Interviewer: How does a nanobody grip helices whose greasy side chains lie among charged ones, without burying a charge unpaired? The target is an excisionase family DNA-binding protein from Selenomonas.

Target: MSKECDVLIMDDADRLLSVAEVATRMRTTQPFVRELIVCGFLGAISFGKNRRVPKSELNRFFSQYLGEDLPELLAERIAQREGCVGGGVFGVGRG

Starting nanobody: EVQLVESGGGLVQAGGSLRLSCAASGFTVSDYGMYWYRQAPGKEREWVAAIFSGGGTAYADSVKGRFTISRDNSKNTVYLQMNSLKPEDTAVYYCNVHKVYGDDGYEDYWGQGTQVTVSS

Predicted starting complex, target first:
């Protein structure tokens, strides 16, 4: 009896993860993961409006921020990007 | 239209407490990071506290243990409970939302601010 019923499921370092899959693995929300990406803590590849995170990048991210308080680091970087002296946009704005 | 309206500021003696409110409209507060900043006269605006989607919070070192950020999703409102106030906490306090779009970056919206004055 010949069967091709086995599907090889590969969890390798180059697998591309959706934002939802990253959020699940991190036990957090998709909006939080999106903030990490936009603020440059976690790299992603864009496919139009979709973002994909290589498994190797997620592993690098975990290694880099091991022992850190991510909400604290994120809030500090956002504050710095708003340039308490010259950044920041008051009001609605994407031109 | 996104709007943020702060309230609850005022004059208080050192050691006292105040609770600031930020009423939001045009978006759901639990879907984004919500932030308090403050700006004292002659100083740069500084980050004070944040509450993220999922409930994680963060605080500037200068306010840890004294200030607490929270939200009430039924009222679409974020709070800053300020205890053990010091004269150096005197500032205009601003509510801010960091709205992230997919691959287009983000937009920031700011309230008008509410004055907090702590007298010794």
């Amino acid at each position: 009896m010949s069967k091709e019923c086995d599907v090889l499921i590969m969890d390798d370092a180059d697998r591309l993860l959706s934002v939802a899959e990253v959020a699940t693995r991190m036990r957090t929300t998709q909006p939080f993961v999106r903030e990490l990406i936009v603020c440059g803590f976690l790299g992603a590849i864009s496919f139009g409006k979709n973002r994909r995170v290589p498994k190797s990048e997620l592993n690098r991210f975990f290694s880099q921020y091991l022992g850190e308080d991510l909400p604290e680091l994120l809030a500090e970087r956002i504050a710095q990007r708003e340039g308490c002296v010259g950044g920041g946009v008051f009001g609605v704005g994407r031109g | 239209e996104v709007q943020l309206v702060e309230s609850g500021g005022g004059l208080v003696q050192a050691g006292g407490s105040l609770r600031l409110s930020c009423a939001a409209s045009g978006f759901t507060v639990s879907d984004y990071g919500m932030y308090w900043y403050r700006q004292a006269p002659g100083k740069e605006r500084e980050w004070v506290a944040a509450i993220f989607s999922g409930g994680g919070t963060a605080y500037a070192d200068s306010v840890k243990g004294r200030f607490t950020i929270s939200r009430d999703n039924s009222k679409n409102t974020v709070y800053l409970q300020m205890n053990s106030l010091k004269p150096e906490d005197t500032a205009v306090y601003y509510c801010n939302v960091h709205k992230v779009y997919g691959d287009d970056g983000y937009e920031d919206y700011w309230g008008q601010g509410t004055q907090v004055t702590v007298s010794s």

Designer: It needs both a close nonpolar fit and partners for the polar groups it covers. Every structure and effect here is a computational prediction, not a measurement. Numbering runs sequentially along each chain, without an antibody scheme.

Interviewer: What does V100I in CDR3 do?

Designer: This mutant is expected to be a much weaker binder than the start. V100 rests against the target's R34, E35 and V38. Isoleucine adds just one carbon, yet the complex can no longer be modelled reliably, and the contacts don't say why.

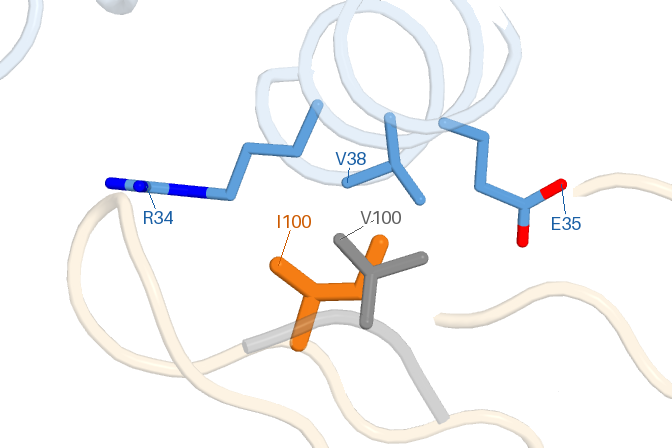
V100I beside target R34, E35 and V38, with the old side chain gray, the new one orange and target residues blue. These views use one predicted model apiece and draw its polar contacts as dashes; some don't hold up in repeat predictions, and the text doesn't count them.

Interviewer: And Y35K, in CDR1?

Designer: A much weaker binder is expected. The binder's Y35 hydrogen-bonds to target E35 and leans on I78. Lysine could in principle pair with that glutamate, but no dependable arrangement emerges, perhaps because this position needs nonpolar bulk.

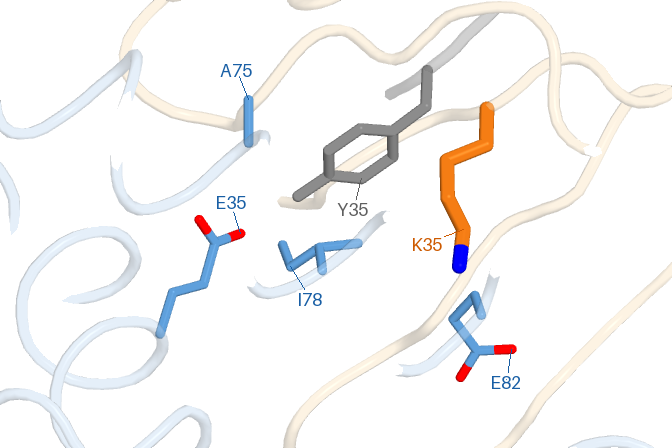
Y35K with target E35, A75, I78 and E82.

Interviewer: What about V100R?

Designer: It is expected to be a weaker binder. Arginine forms a salt bridge with target E35 and keeps V38, but leaves R34. The nanobody shifts, and its Y35 and H98 lose their hydrogen bonds to E35, so the bridge may cost more than it brings.

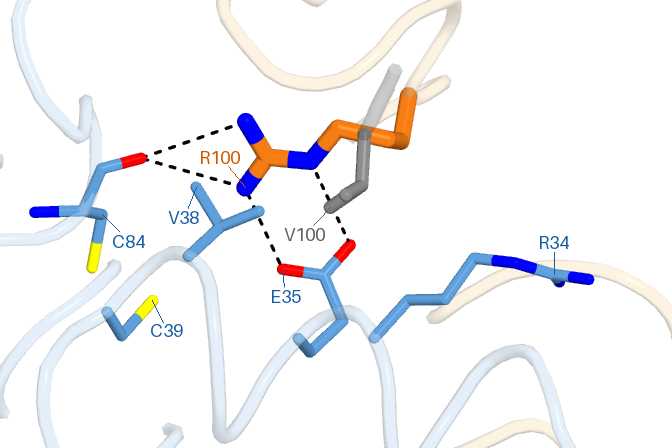
V100R with target R34, E35 and V38.

Interviewer: Further along CDR3, D103R?

Designer: The prediction is a far weaker binder. D103 lies against target R51, while the mutant has no trustworthy placement. Repulsion between the arginines is a plausible cause.

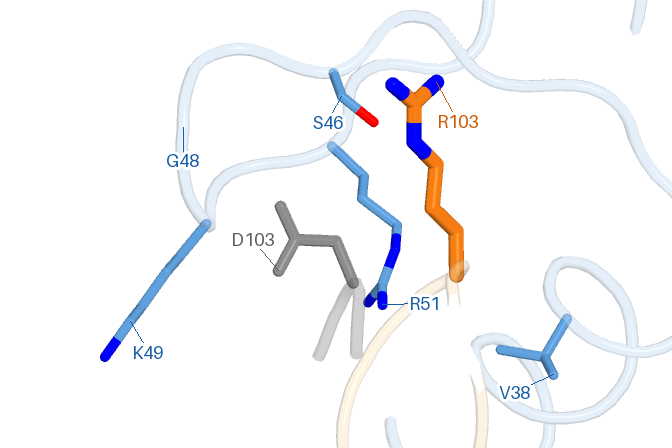
D103R near target V38, K49 and R51.

Interviewer: How does T57G in CDR2 fare?

Designer: It is expected to be a weaker binder. Threonine and glycine both merely graze target P71, so contacts don't explain it. Glycine may loosen the loop.

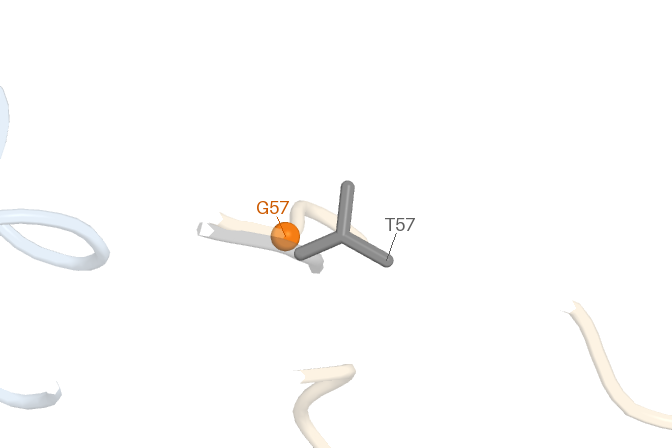
T57G, with no target residue close enough to draw.

Interviewer: And V100N?

Designer: Expect a much weaker binder. A polar amide replaces the hydrocarbon that meets target R34, E35 and V38, and the docking becomes uncertain. Asparagine may offer that patch too little nonpolar surface.

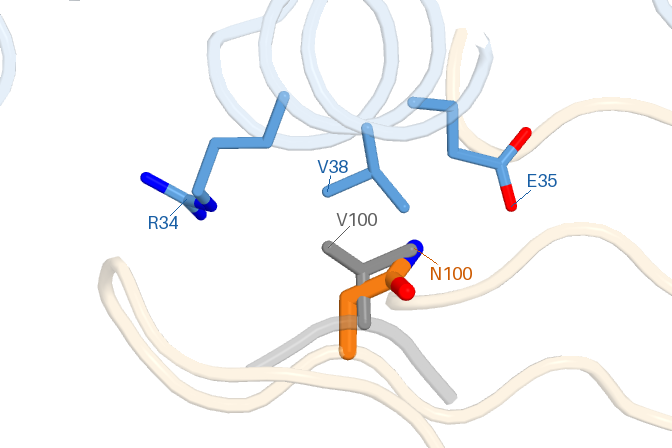
V100N laid onto the earlier design's pose, with target R34, E35 and V38.

Interviewer: What happens with S53G/D108R?

Designer: Together they are expected to make a far weaker binder. In CDR2, S53 hydrogen-bonds to target T29 and touches P31; in CDR3, D108 sits near the like-charged target E82. Reversing that charge looks sensible, but the mutant has no reliable fit, and neither substitution can be blamed separately.

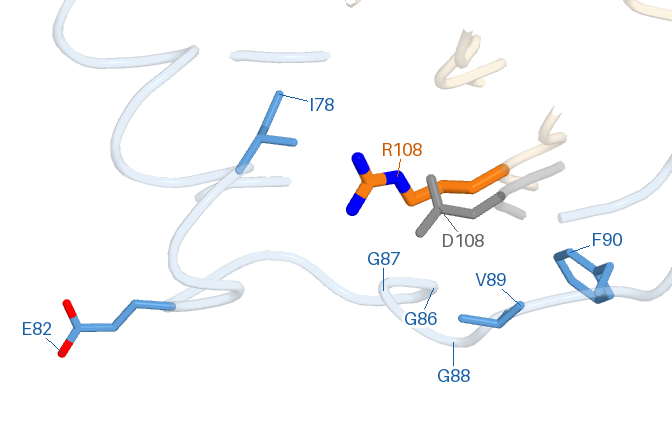
D108R near target I78, E82 and F90.

Interviewer: And S53Y alone?

Designer: This mutant is also expected to be a much weaker binder, and its placement is unresolved. A large ring may not fit where serine meets target T29 and P31. The starting design remains the current lead.

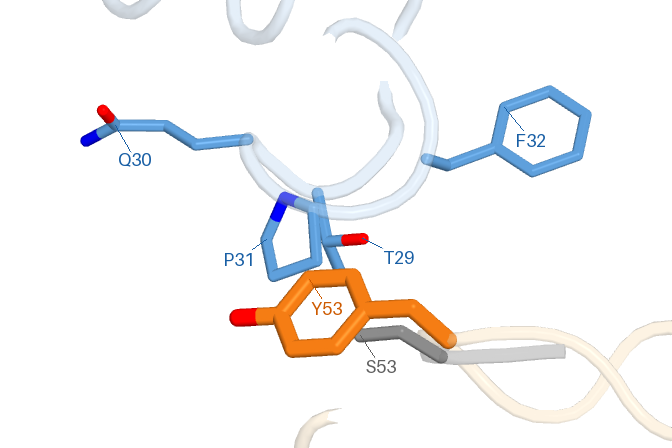
S53Y laid onto the earlier design's pose, with target T29, P31 and F32.

Interviewer: What does G56E in CDR2 do?

Designer: It is expected to be a stronger binder, and becomes the current lead. Glycine has no lasting contact, whereas glutamate hydrogen-bonds to target T28 and lies against F32 and P71. Its polar tip and nonpolar stem both seem to find suitable partners.

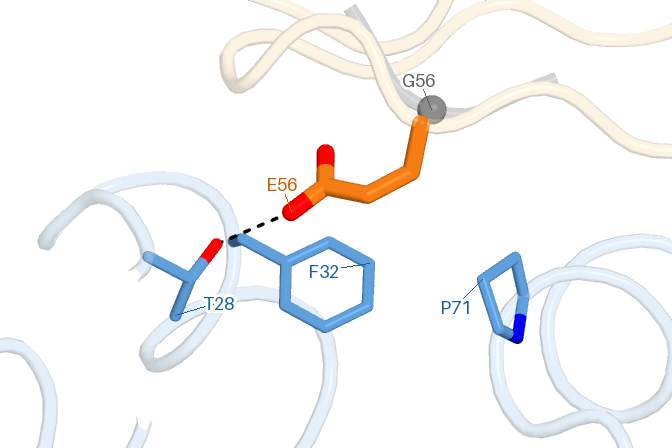
G56E with target T28, F32 and P71.

Interviewer: How about G33S in CDR1?

Designer: A weaker binder than the current lead is expected. Serine adds a hydrogen bond to target E35 where glycine has no regular partner, but the nanobody moves and its E56 leaves target F32. That disturbance may outweigh the bond.

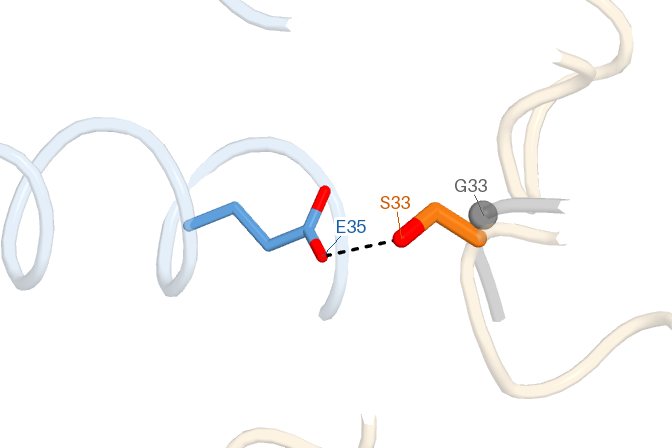
G33S beside target E35.

Interviewer: And Y106F in CDR3?

Designer: Predicted binding is about unchanged, so tyrosine stays. Either ring rests on target V38, suggesting the hydroxyl matters little. Elsewhere, binder W110 gains contact with target E82, while binder V100 loses target V38.

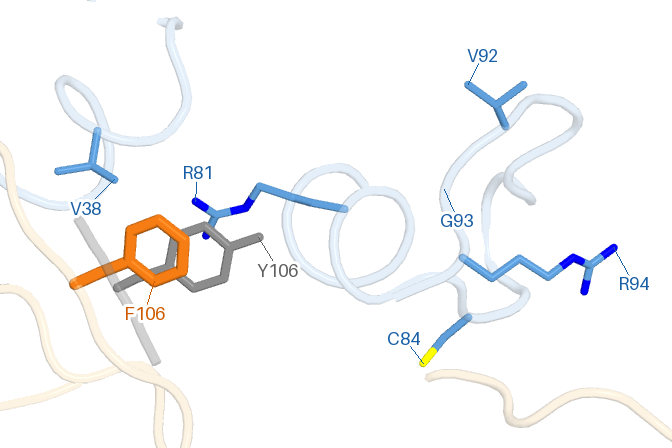
Y106F near target V38, R81 and V92.

Interviewer: What about Y35F?

Designer: This one is expected to be a stronger binder, and is carried forward. The ring keeps target A75 and I78 but gives up the hydrogen bond to E35. The nanobody resettles, its F52 reaching target I78 as its A58 leaves target P71. Better nonpolar packing may more than repay the lost bond.

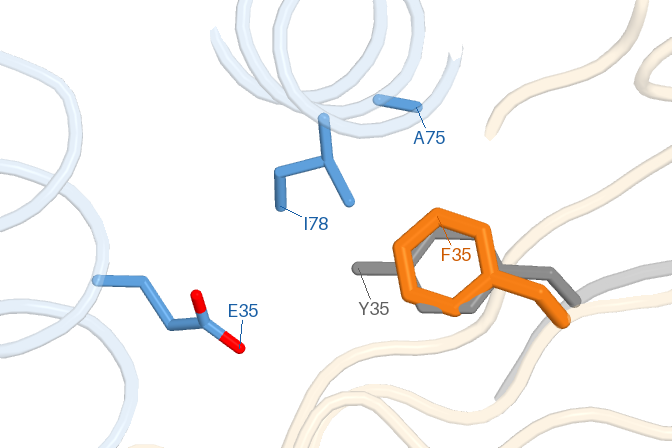
Y35F with target E35, A75 and I78.

Interviewer: And G33S on this background?

Designer: Now it is expected to bind about as well as the current lead, and isn't kept. Glycine only brushes target E35; serine hydrogen-bonds to it, and binder A58 regains target P71. The same substitution thus fares differently once a neighbour changes.

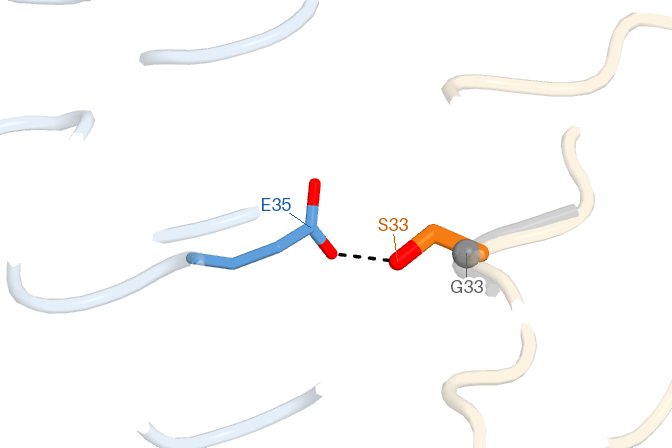
G33S next to target E35.

Interviewer: What does V100I/D103W do?

Designer: The pair is expected to give a stronger binder, which becomes the current lead. Isoleucine keeps valine's contacts with target R34, E35 and V38. Where D103 has a backbone hydrogen bond with target R51, tryptophan spreads across V19, R34, I37, V38 and R51 and hydrogen-bonds to the K49 backbone. An indole suits such aliphatic surfaces and arginine stems, but neither substitution is isolated on this background, so the credit is shared.

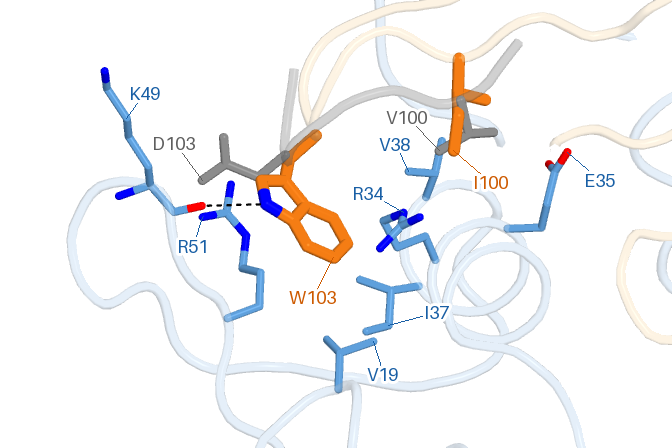
V100I/D103W with target V19, R34, E35, I37, V38, K49 and R51.

Interviewer: How does F35I fare?

Designer: A comparable binder is expected, and phenylalanine stays. Isoleucine holds target I78 but loses A75, while framework W47 picks up target E72. Apparently the side chain needn't be aromatic.

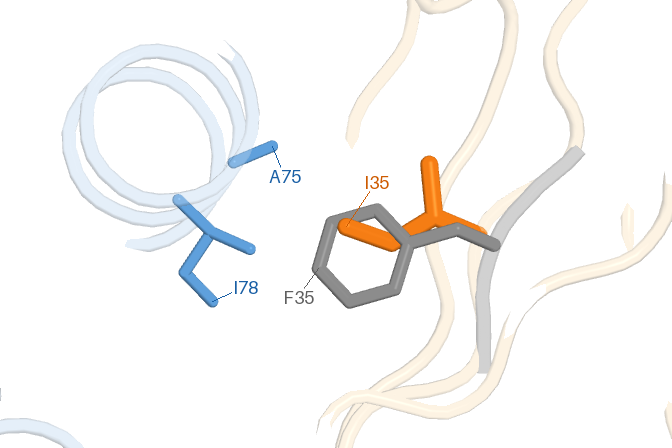
F35I with target A75 and I78.

Interviewer: And F52L in CDR2?

Designer: It is expected to be a far weaker binder. Phenylalanine spans target F32, P71, L74, A75 and I78; leucine no longer reaches A75 or I78. Being greasy seems insufficient here without the ring's breadth.

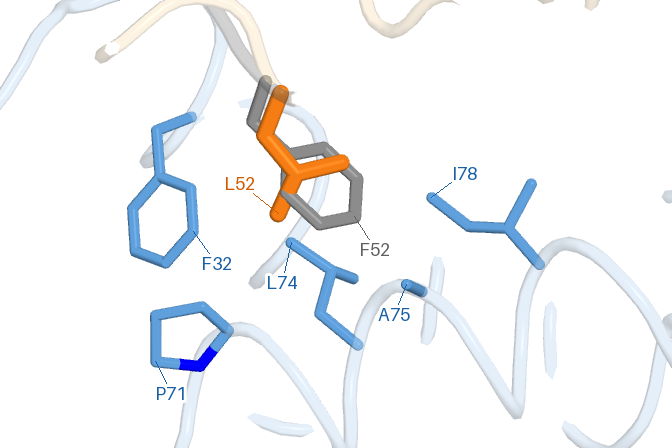
F52L among target F32, P71, L74, A75 and I78.

Interviewer: What about I100Y?

Designer: Expected binding hardly moves, so isoleucine remains. Tyrosine keeps target E35 and V38 but not R34. Binder F52 now touches E35, while binder H98 loses its hydrogen bond there; these changes may offset each other.

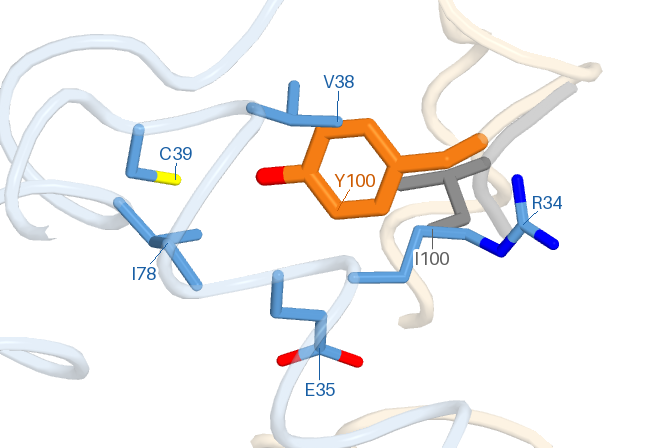
I100Y with target R34, E35 and V38.

Interviewer: And F52I/D108Q?

Designer: A much weaker binder is expected. Isoleucine drops target L74 and I78. In the current lead, D108 forms a salt bridge with target R81, which glutamine scarcely reaches. Binder S53 also loses target P31, and binder E56 loses target T28 and F32. The result echoes F52L, though either substitution could contribute.

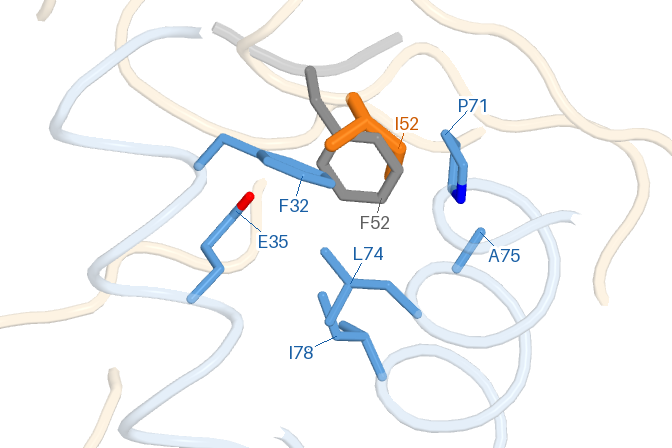
F52I among target F32, P71, L74, A75 and I78.

Interviewer: Which design comes out best overall?

Designer: The one carrying Y35F/G56E/V100I/D103W. It is expected to be a much stronger binder than the start, and its interface is confidently modelled.

Final sequence: EVQLVESGGGLVQAGGSLRLSCAASGFTVSDYGMFWYRQAPGKEREWVAAIFSGGETAYADSVKGRFTISRDNSKNTVYLQMNSLKPEDTAVYYCNVHKIYGWDGYEDYWGQGTQVTVSS

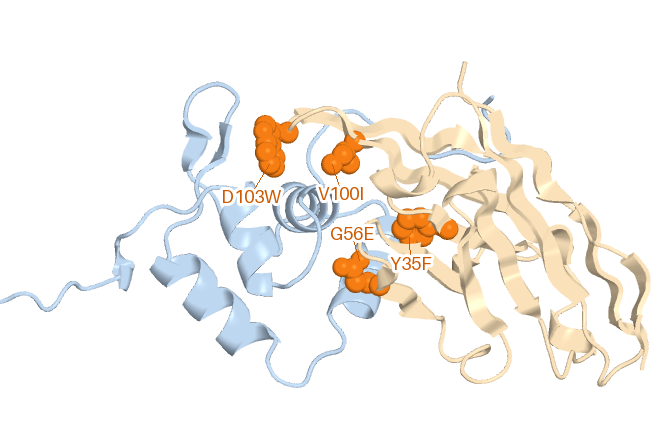
The whole final complex, target pale blue and binder pale orange, with side chains that differ from the start as orange spheres.

Interviewer: So what does this target want from a binder?

Designer: The predictions favor broad nonpolar cover of the target helix from P71 to A79: phenylalanine at binder position 52 and phenylalanine or isoleucine at 35, alongside framework Y37 and W47. In CDR3, they favor tryptophan at 103 together with isoleucine or tyrosine at 100, covering the surface around target V38.

Polar partners complete the modelled interface: binder S53 with target T29, E56 with T28, H98 with E35, K64 with E72 and D108 with R81. The predictions argue against positive charge at binder positions 35, 100 or 103, asparagine at 100, a smaller aliphatic residue at 52, a bulky ring at 53 and glycine at 57. They also give little reason to chase extra bonds to target E35, especially at the expense of existing contacts.